Client: My starting design is a 91-residue minibinder: GKSMSYFEYIKELLKRVTSKQLFSIPLKFELFLEKYPEVTEDNFDEIINDFIKEEKEKSKKDPNQMFNFNLFSDDELYDLVNVSLLMQFSQ

Its target is a MarR family DNA-binding transcriptional regulator from Actinomycetes: MPGEDRDGDALDAIHRAMILFSRGSRVRSNELYEGLGFVQYTMLSSIDLADCAHAADLAQEYGLDPSTVSRQLAELENAGLLVRGPDPRHSRRQRLELTEAGHRALAITRAAQRDRLEERLRDWPRRDVAEFGRLLSRFVGS

How does the binder sit?

Consultant: Its second helix lays F23, P26, L27 and L31 across a largely nonpolar patch around target F38, V39, T42, Y62 and L64. Binder K20, E30, E34 and D45 form salt bridges with target E61, R26, R71 and R23, respectively. Helix 4 rests near target M18 and S22, and helix 1 near target L11 and H15. These structures and all effects on binding are computed estimates, not measurements.

Client: For the first trial, could you help me understand how E30K affects recognition of the target?

Consultant: Predicted recognition suffers. Binder E30, on helix 2, pairs with target R26 and lies against target F38. With lysine, the binder has no reliable placement, so the new contacts are unknown. Reversing the charge plausibly turns attraction to that arginine into repulsion. The starting design remains our baseline, the best so far.

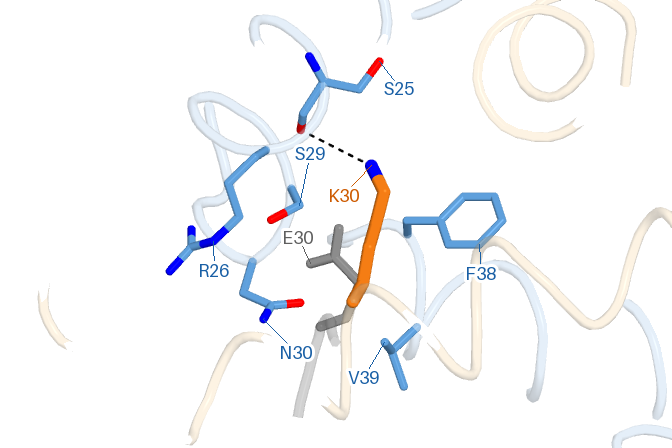
Binder E30K near target R26 and F38, with the old side chain gray, the new one orange and target residues blue. In every panel, a dashed line is a polar contact in that particular model; only those that persist from model to model count as bonds in the text.

Client: Should L31Y with F89D go into the affinity-maturation round?

Consultant: No, the pair is predicted to undermine binding. Binder L31 nestles among target V39, L64, T68 and Q72, while F89 on helix 4 covers target S22 and S25. The mutant's position is uncertain. Tyrosine may be too bulky, and aspartate replaces a broad ring with a small charged group, but either mutation could be responsible. Neither is kept.

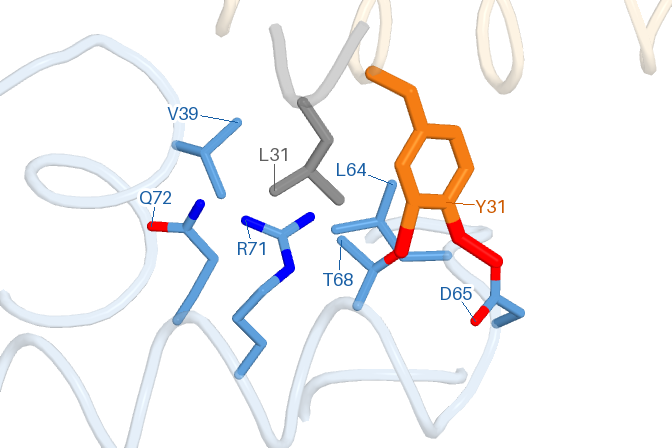
Binder L31Y among target V39, L64, T68 and Q72.

Client: What would you expect L31E with F44W to do to binding strength?

Consultant: Probably weaken it greatly, so the baseline stays. No dependable model of this complex emerges. Glutamate would put a charge where binder L31 meets target V39 and L64, and burying a charge is costly. On helix 3, binder F44 lies along target R23 and R26, where tryptophan might crowd. This trial cannot separate those effects.

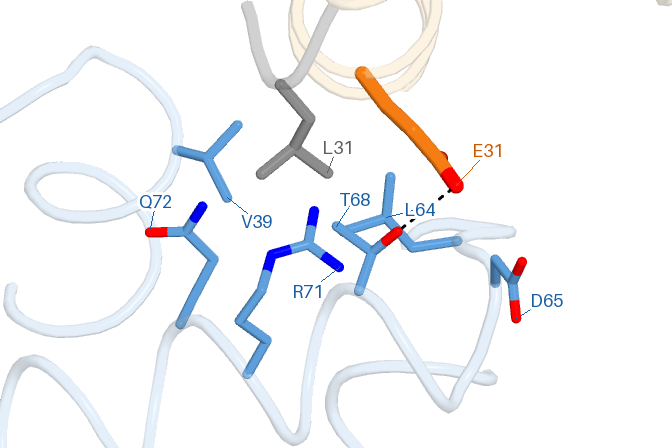
Binder L31E beside target V39, L64, D65 and T68.

Client: Quick check on L31Q alone: gain, loss or wash?

Consultant: A large predicted loss, and it is dropped. Leucine's fit against target V39, L64, T68 and Q72 gives way to an uncertain arrangement. Glutamine is uncharged and of broadly similar size, which suggests that polarity alone is enough to spoil this contact.

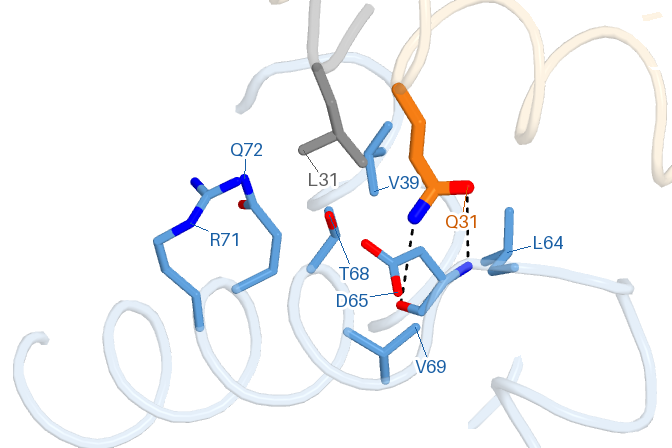
Binder L31Q with target V39, L64, T68, V69 and Q72.

Client: Were the binder to carry L86N, how would it fare against the baseline?

Consultant: Likely worse, by the prediction, so leucine stays. On helix 4, L86 touches target M18 and S22, with a backbone hydrogen bond to that serine. Asparagine still meets the methionine and hydrogen-bonds to the serine, but no longer packs against it. Helix 1 also changes: Y6 and F7 lose backbone bonds to target D12, and I10 leaves target H15, although Y6 gains a bond to it. A polar amide may be a poorer partner for methionine.

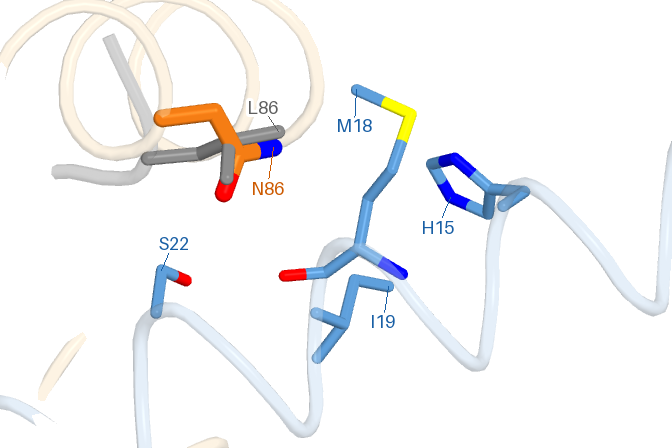
Binder L86N near target H15, M18, I19 and S22.

Client: Does L31P give better affinity than the baseline?

Consultant: No, predicted affinity is far poorer, and the baseline holds. There is no trustworthy structure to inspect. Proline cannot reach as far as leucine toward target V39 and L64, and it lacks the backbone hydrogen a helix uses for bonding, so it may also distort helix 2.

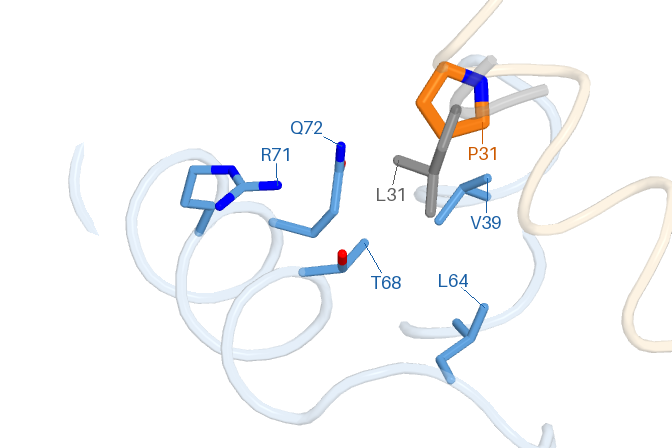
Binder L31P facing target V39, L64, T68 and Q72.

Client: How does M66F affect recognition?

Consultant: Modelled recognition improves, and M66F enters the baseline. Binder M66, in a loop, only grazes target Y62 and G63, whereas phenylalanine settles against both. A flat, rigid ring probably covers this edge of the patch better than a flexible chain. Binder F23 also reaches target F38. The gain comes despite binder Y6 and Y78 losing hydrogen bonds to target D12 and R23, and L86 losing its packing against target S22.

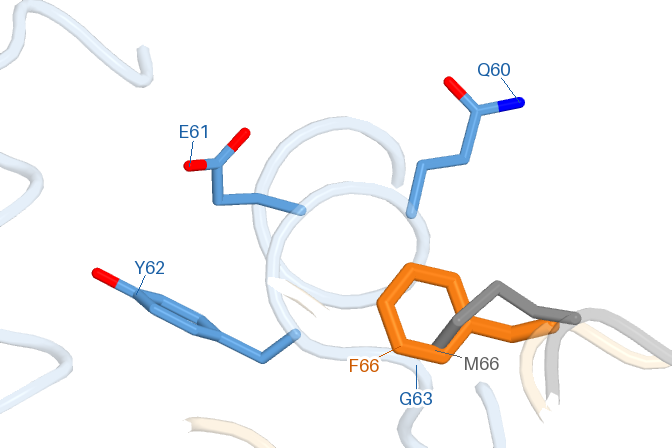
Binder M66F beside target Q60, E61, Y62 and G63.

Client: Should S19P with Q88M go into the maturation round?

Consultant: Yes, they are predicted to boost binding, and both carry forward. Binder position 19, in helix 2, has no lasting target contact either way. On helix 4, methionine gives up Q88's hydrogen bond to target R26 but stays against target F38. Binder E30 shifts its packing from target V39 to R26, and L31 picks up target Q72. Proline might stiffen the local backbone, or methionine might suit the aromatic neighbour, but neither can take the credit alone.

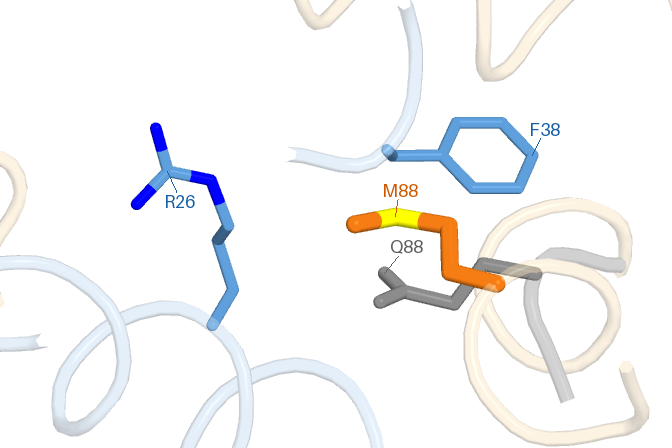
Binder Q88M with target R26 and F38.

Client: What would you expect D75E to do to binding strength, if anything?

Consultant: Probably nothing. Neither acid at this helix 4 position holds on to the target, so a longer side chain with the same charge presumably has little to alter. The baseline keeps D75.

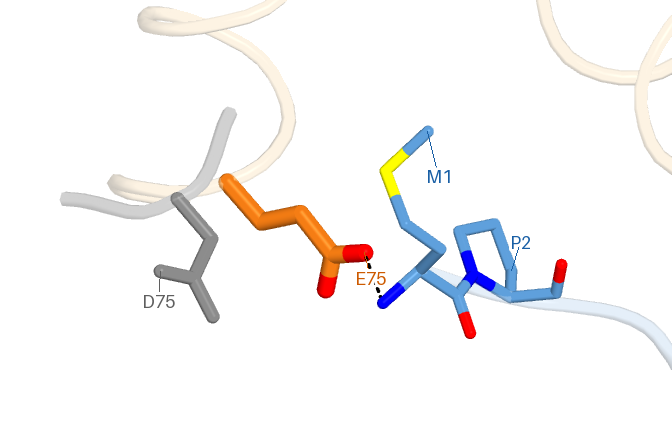
Binder D75E with target M1 and P2.

Client: Binder V39H with T40I: gain, loss or wash?

Consultant: A predicted loss, so neither is adopted. In this binder loop, V39 brushes target R26 and V27, and T40 brushes target V27. Histidine makes no stable contact, while isoleucine leans on target R26. Binder L85 gains packing against target S22, but F44 loses target V27. These exchanges don't clearly explain the decline.

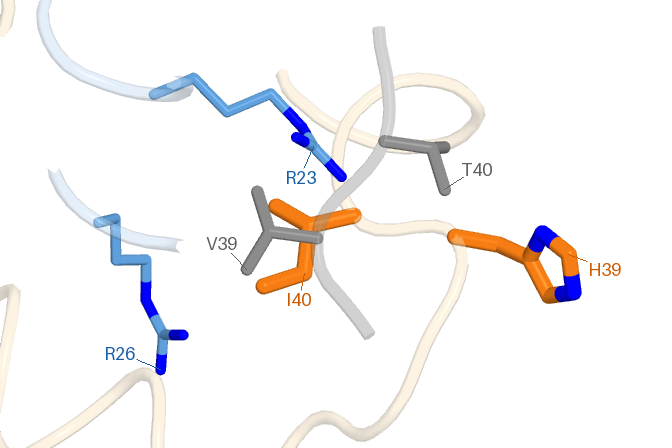
Binder V39H and T40I near target R23 and R26, with the old binder laid onto the new pose.

Client: How would a binder carrying F7V and I48R fare?

Consultant: It is expected to fare far worse, leaving the baseline unchanged. F7 on helix 1 rests on target L11, and I48 on helix 3 skims target R23. Neither replacement keeps a steady contact. The binder shifts, and its K58 forms a salt bridge with target D65, but E30 loses packing against target R26 and F38, and F44 leaves target R26. Valine may be too short, or arginine may be repelled by the target's arginines or disturb the binder's fold.

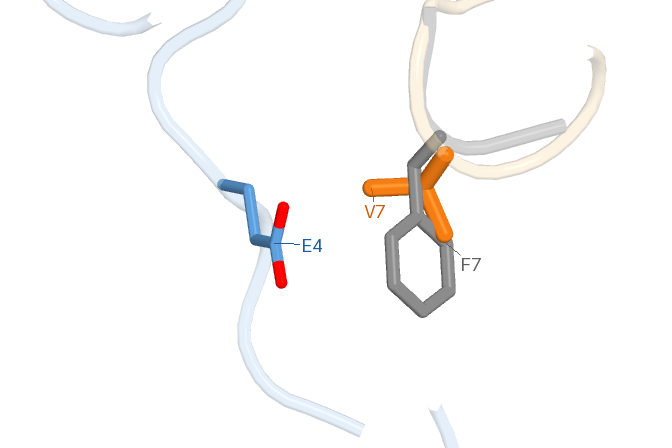
Binder F7V and target E4, with the old binder laid onto the new pose.

Client: Does P26L give better affinity than the baseline?

Consultant: Yes, computed affinity is better, and this becomes the baseline. Both residues touch target F38, but leucine is longer and better suited to a helix, so it may let helix 2 seat more comfortably. Binder S24 gains a hydrogen bond to the backbone of target Y62, and Q91 a backbone hydrogen bond to target Y41. Binder K28 trades its bond to the backbone of target G63 for packing against target L64.

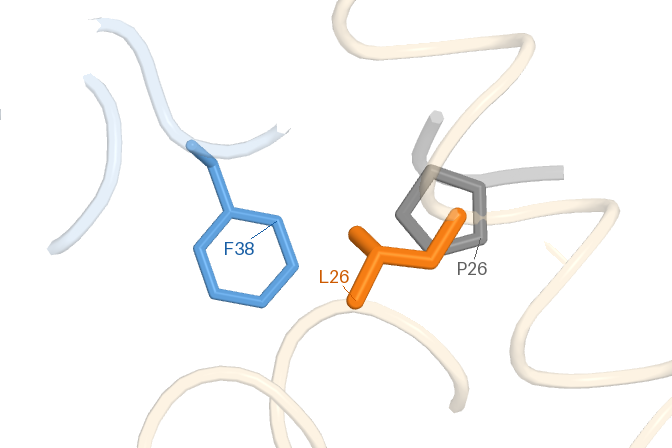
Binder P26L against target F38.

Client: Could you explain the effect of F44L on recognition?

Consultant: Predicted recognition is essentially the same. Binder F44 spans target R23 and R26, whereas leucine reaches only the former. Binder L85 now meets target R26, which may compensate. The ring seems dispensable, but without a gain the baseline keeps it.

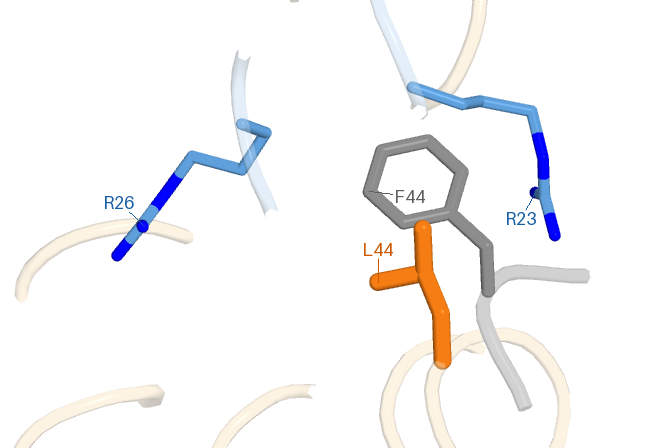
Binder F44L beside target R23 and R26.

Client: Should E41D with M88Q go into the maturation round?

Consultant: Optional; modelled binding seems unaffected, and the baseline stands. E41 on helix 3 lightly touches target R23, G24 and V27, and aspartate only the last. The restored Q88 keeps contact with target F38 and hydrogen-bonds to the backbone of target S22, while binder L86 gains target I19. Methionine therefore looks unnecessary here, a caution against crediting it for the earlier gain.

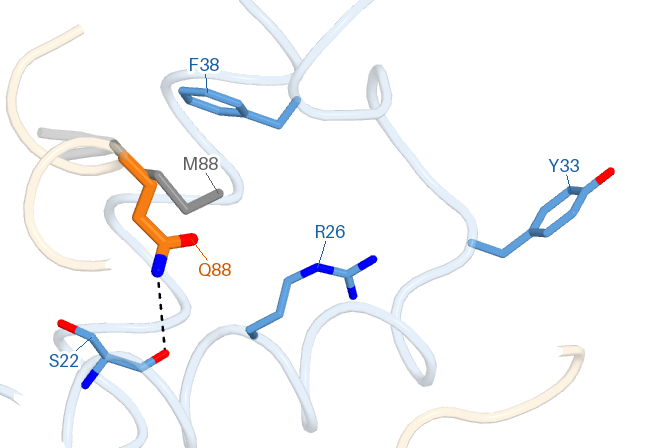
Binder M88Q among target S22, R26, Y33 and F38.

Client: What do you expect L31V with Y78Q to do to binding strength?

Consultant: Probably nothing, and neither carries forward. Valine retains leucine's contacts with target V39 and T68 but misses Q72, and binder K28 loses target L64. On helix 4, Y78 by now only skims target R23, and glutamine has no steady partner. Compared with the other substitutions at binder position 31, this suggests that a smaller aliphatic side chain can serve, though the baseline differs and valine comes with a second mutation.

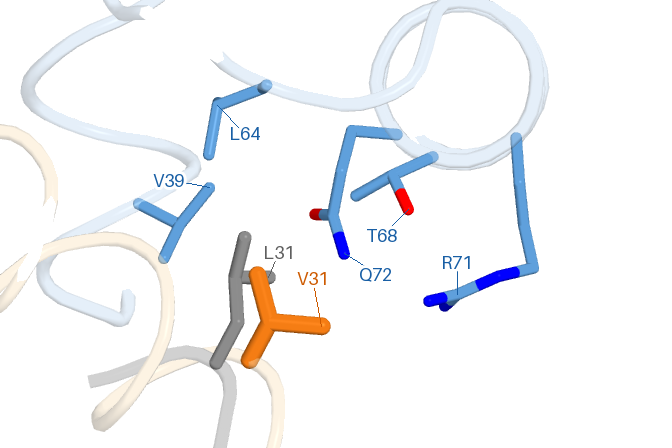
Binder L31V near target V39, L64, T68 and Q72.

Client: Quick check on K11T: gain, loss or wash?

Consultant: A predicted wash, so lysine stays. Neither residue at this helix 1 position engages the target consistently. Elsewhere, binder L86 gains target I19 and F89 loses target S25, with no evident net effect.

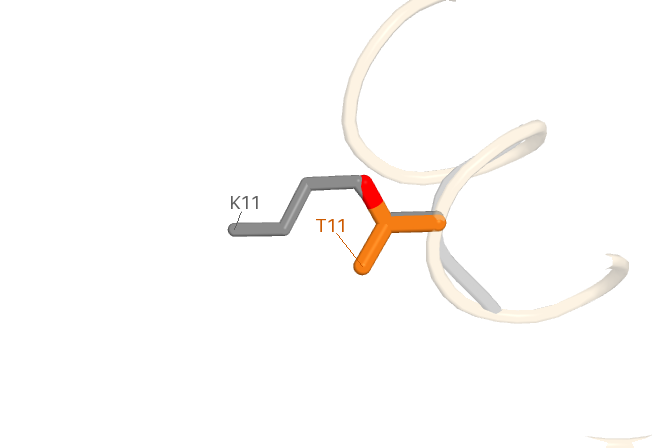
Binder K11T, with the old binder laid onto the new pose and no target residue close enough to draw.

Client: Does E41D alone give better affinity than the baseline?

Consultant: No, predicted affinity is about equal, and it is left out. The shorter acid still brushes target R23 and V27 but not G24, and binder L31 loses target T68. Such glancing contact seems indifferent to the acid's length. That also makes it less likely that E41D masks an effect of M88Q in their joint trial.

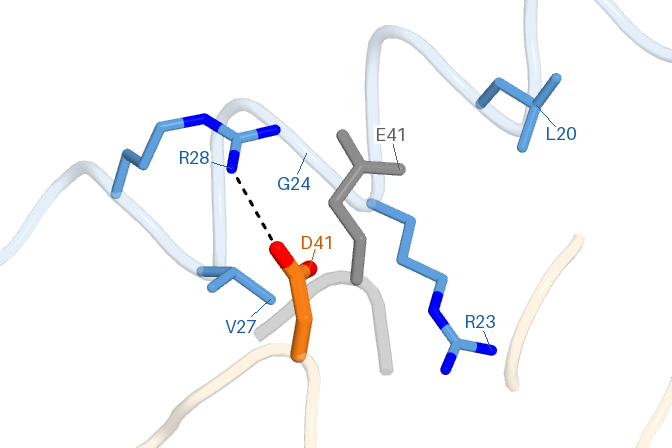
Binder E41D near target R23, G24 and V27.

Client: Which design is best overall?

Consultant: The one carrying S19P, P26L, M66F and Q88M. It is predicted to bind far better than the start, with a confidently modelled interface: GKSMSYFEYIKELLKRVTPKQLFSILLKFELFLEKYPEVTEDNFDEIINDFIKEEKEKSKKDPNQFFNFNLFSDDELYDLVNVSLLMMFSQ

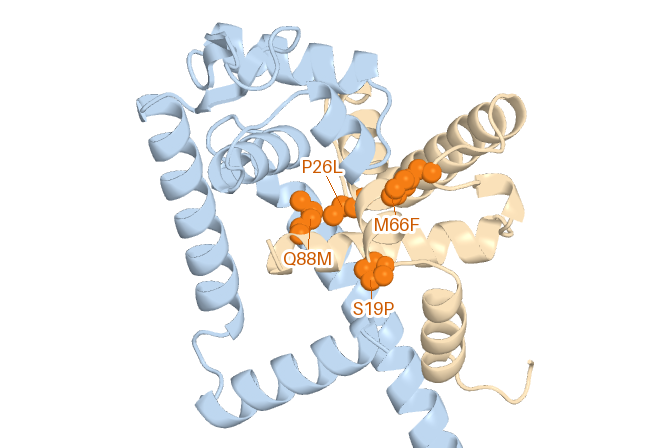
The whole final complex, with the target pale blue, the binder pale orange and side chains that differ from the start as orange spheres.

Client: So what does this target want from a binder?

Consultant: The predictions favor a nonpolar face on helix 2, with F23, L26, L27 and L31 covering the patch around target F38, V39, T42 and Y62. Leucine is preferred to proline at binder position 26, and phenylalanine to methionine at loop position 66, beside target G63. Binder position 31 appears to need an aliphatic side chain, leucine or perhaps valine, and position 86 does better with leucine than asparagine against target M18.

Around that core, the best design keeps complementary charges: binder E30, E34 and D45 face target R26, R71 and R23, and binder K20 faces target E61, although only E30 is probed by mutation. There is latitude at binder position 44 for phenylalanine or leucine, at 88 for methionine or glutamine, and at the peripheral positions 11, 41 and 75.

The predictions disfavor lysine at 30 and glutamine or proline at 31. Glutamate or tyrosine at 31, aspartate at 89, F7V with I48R, and V39H with T40I also look best avoided, though that evidence comes only from paired mutations.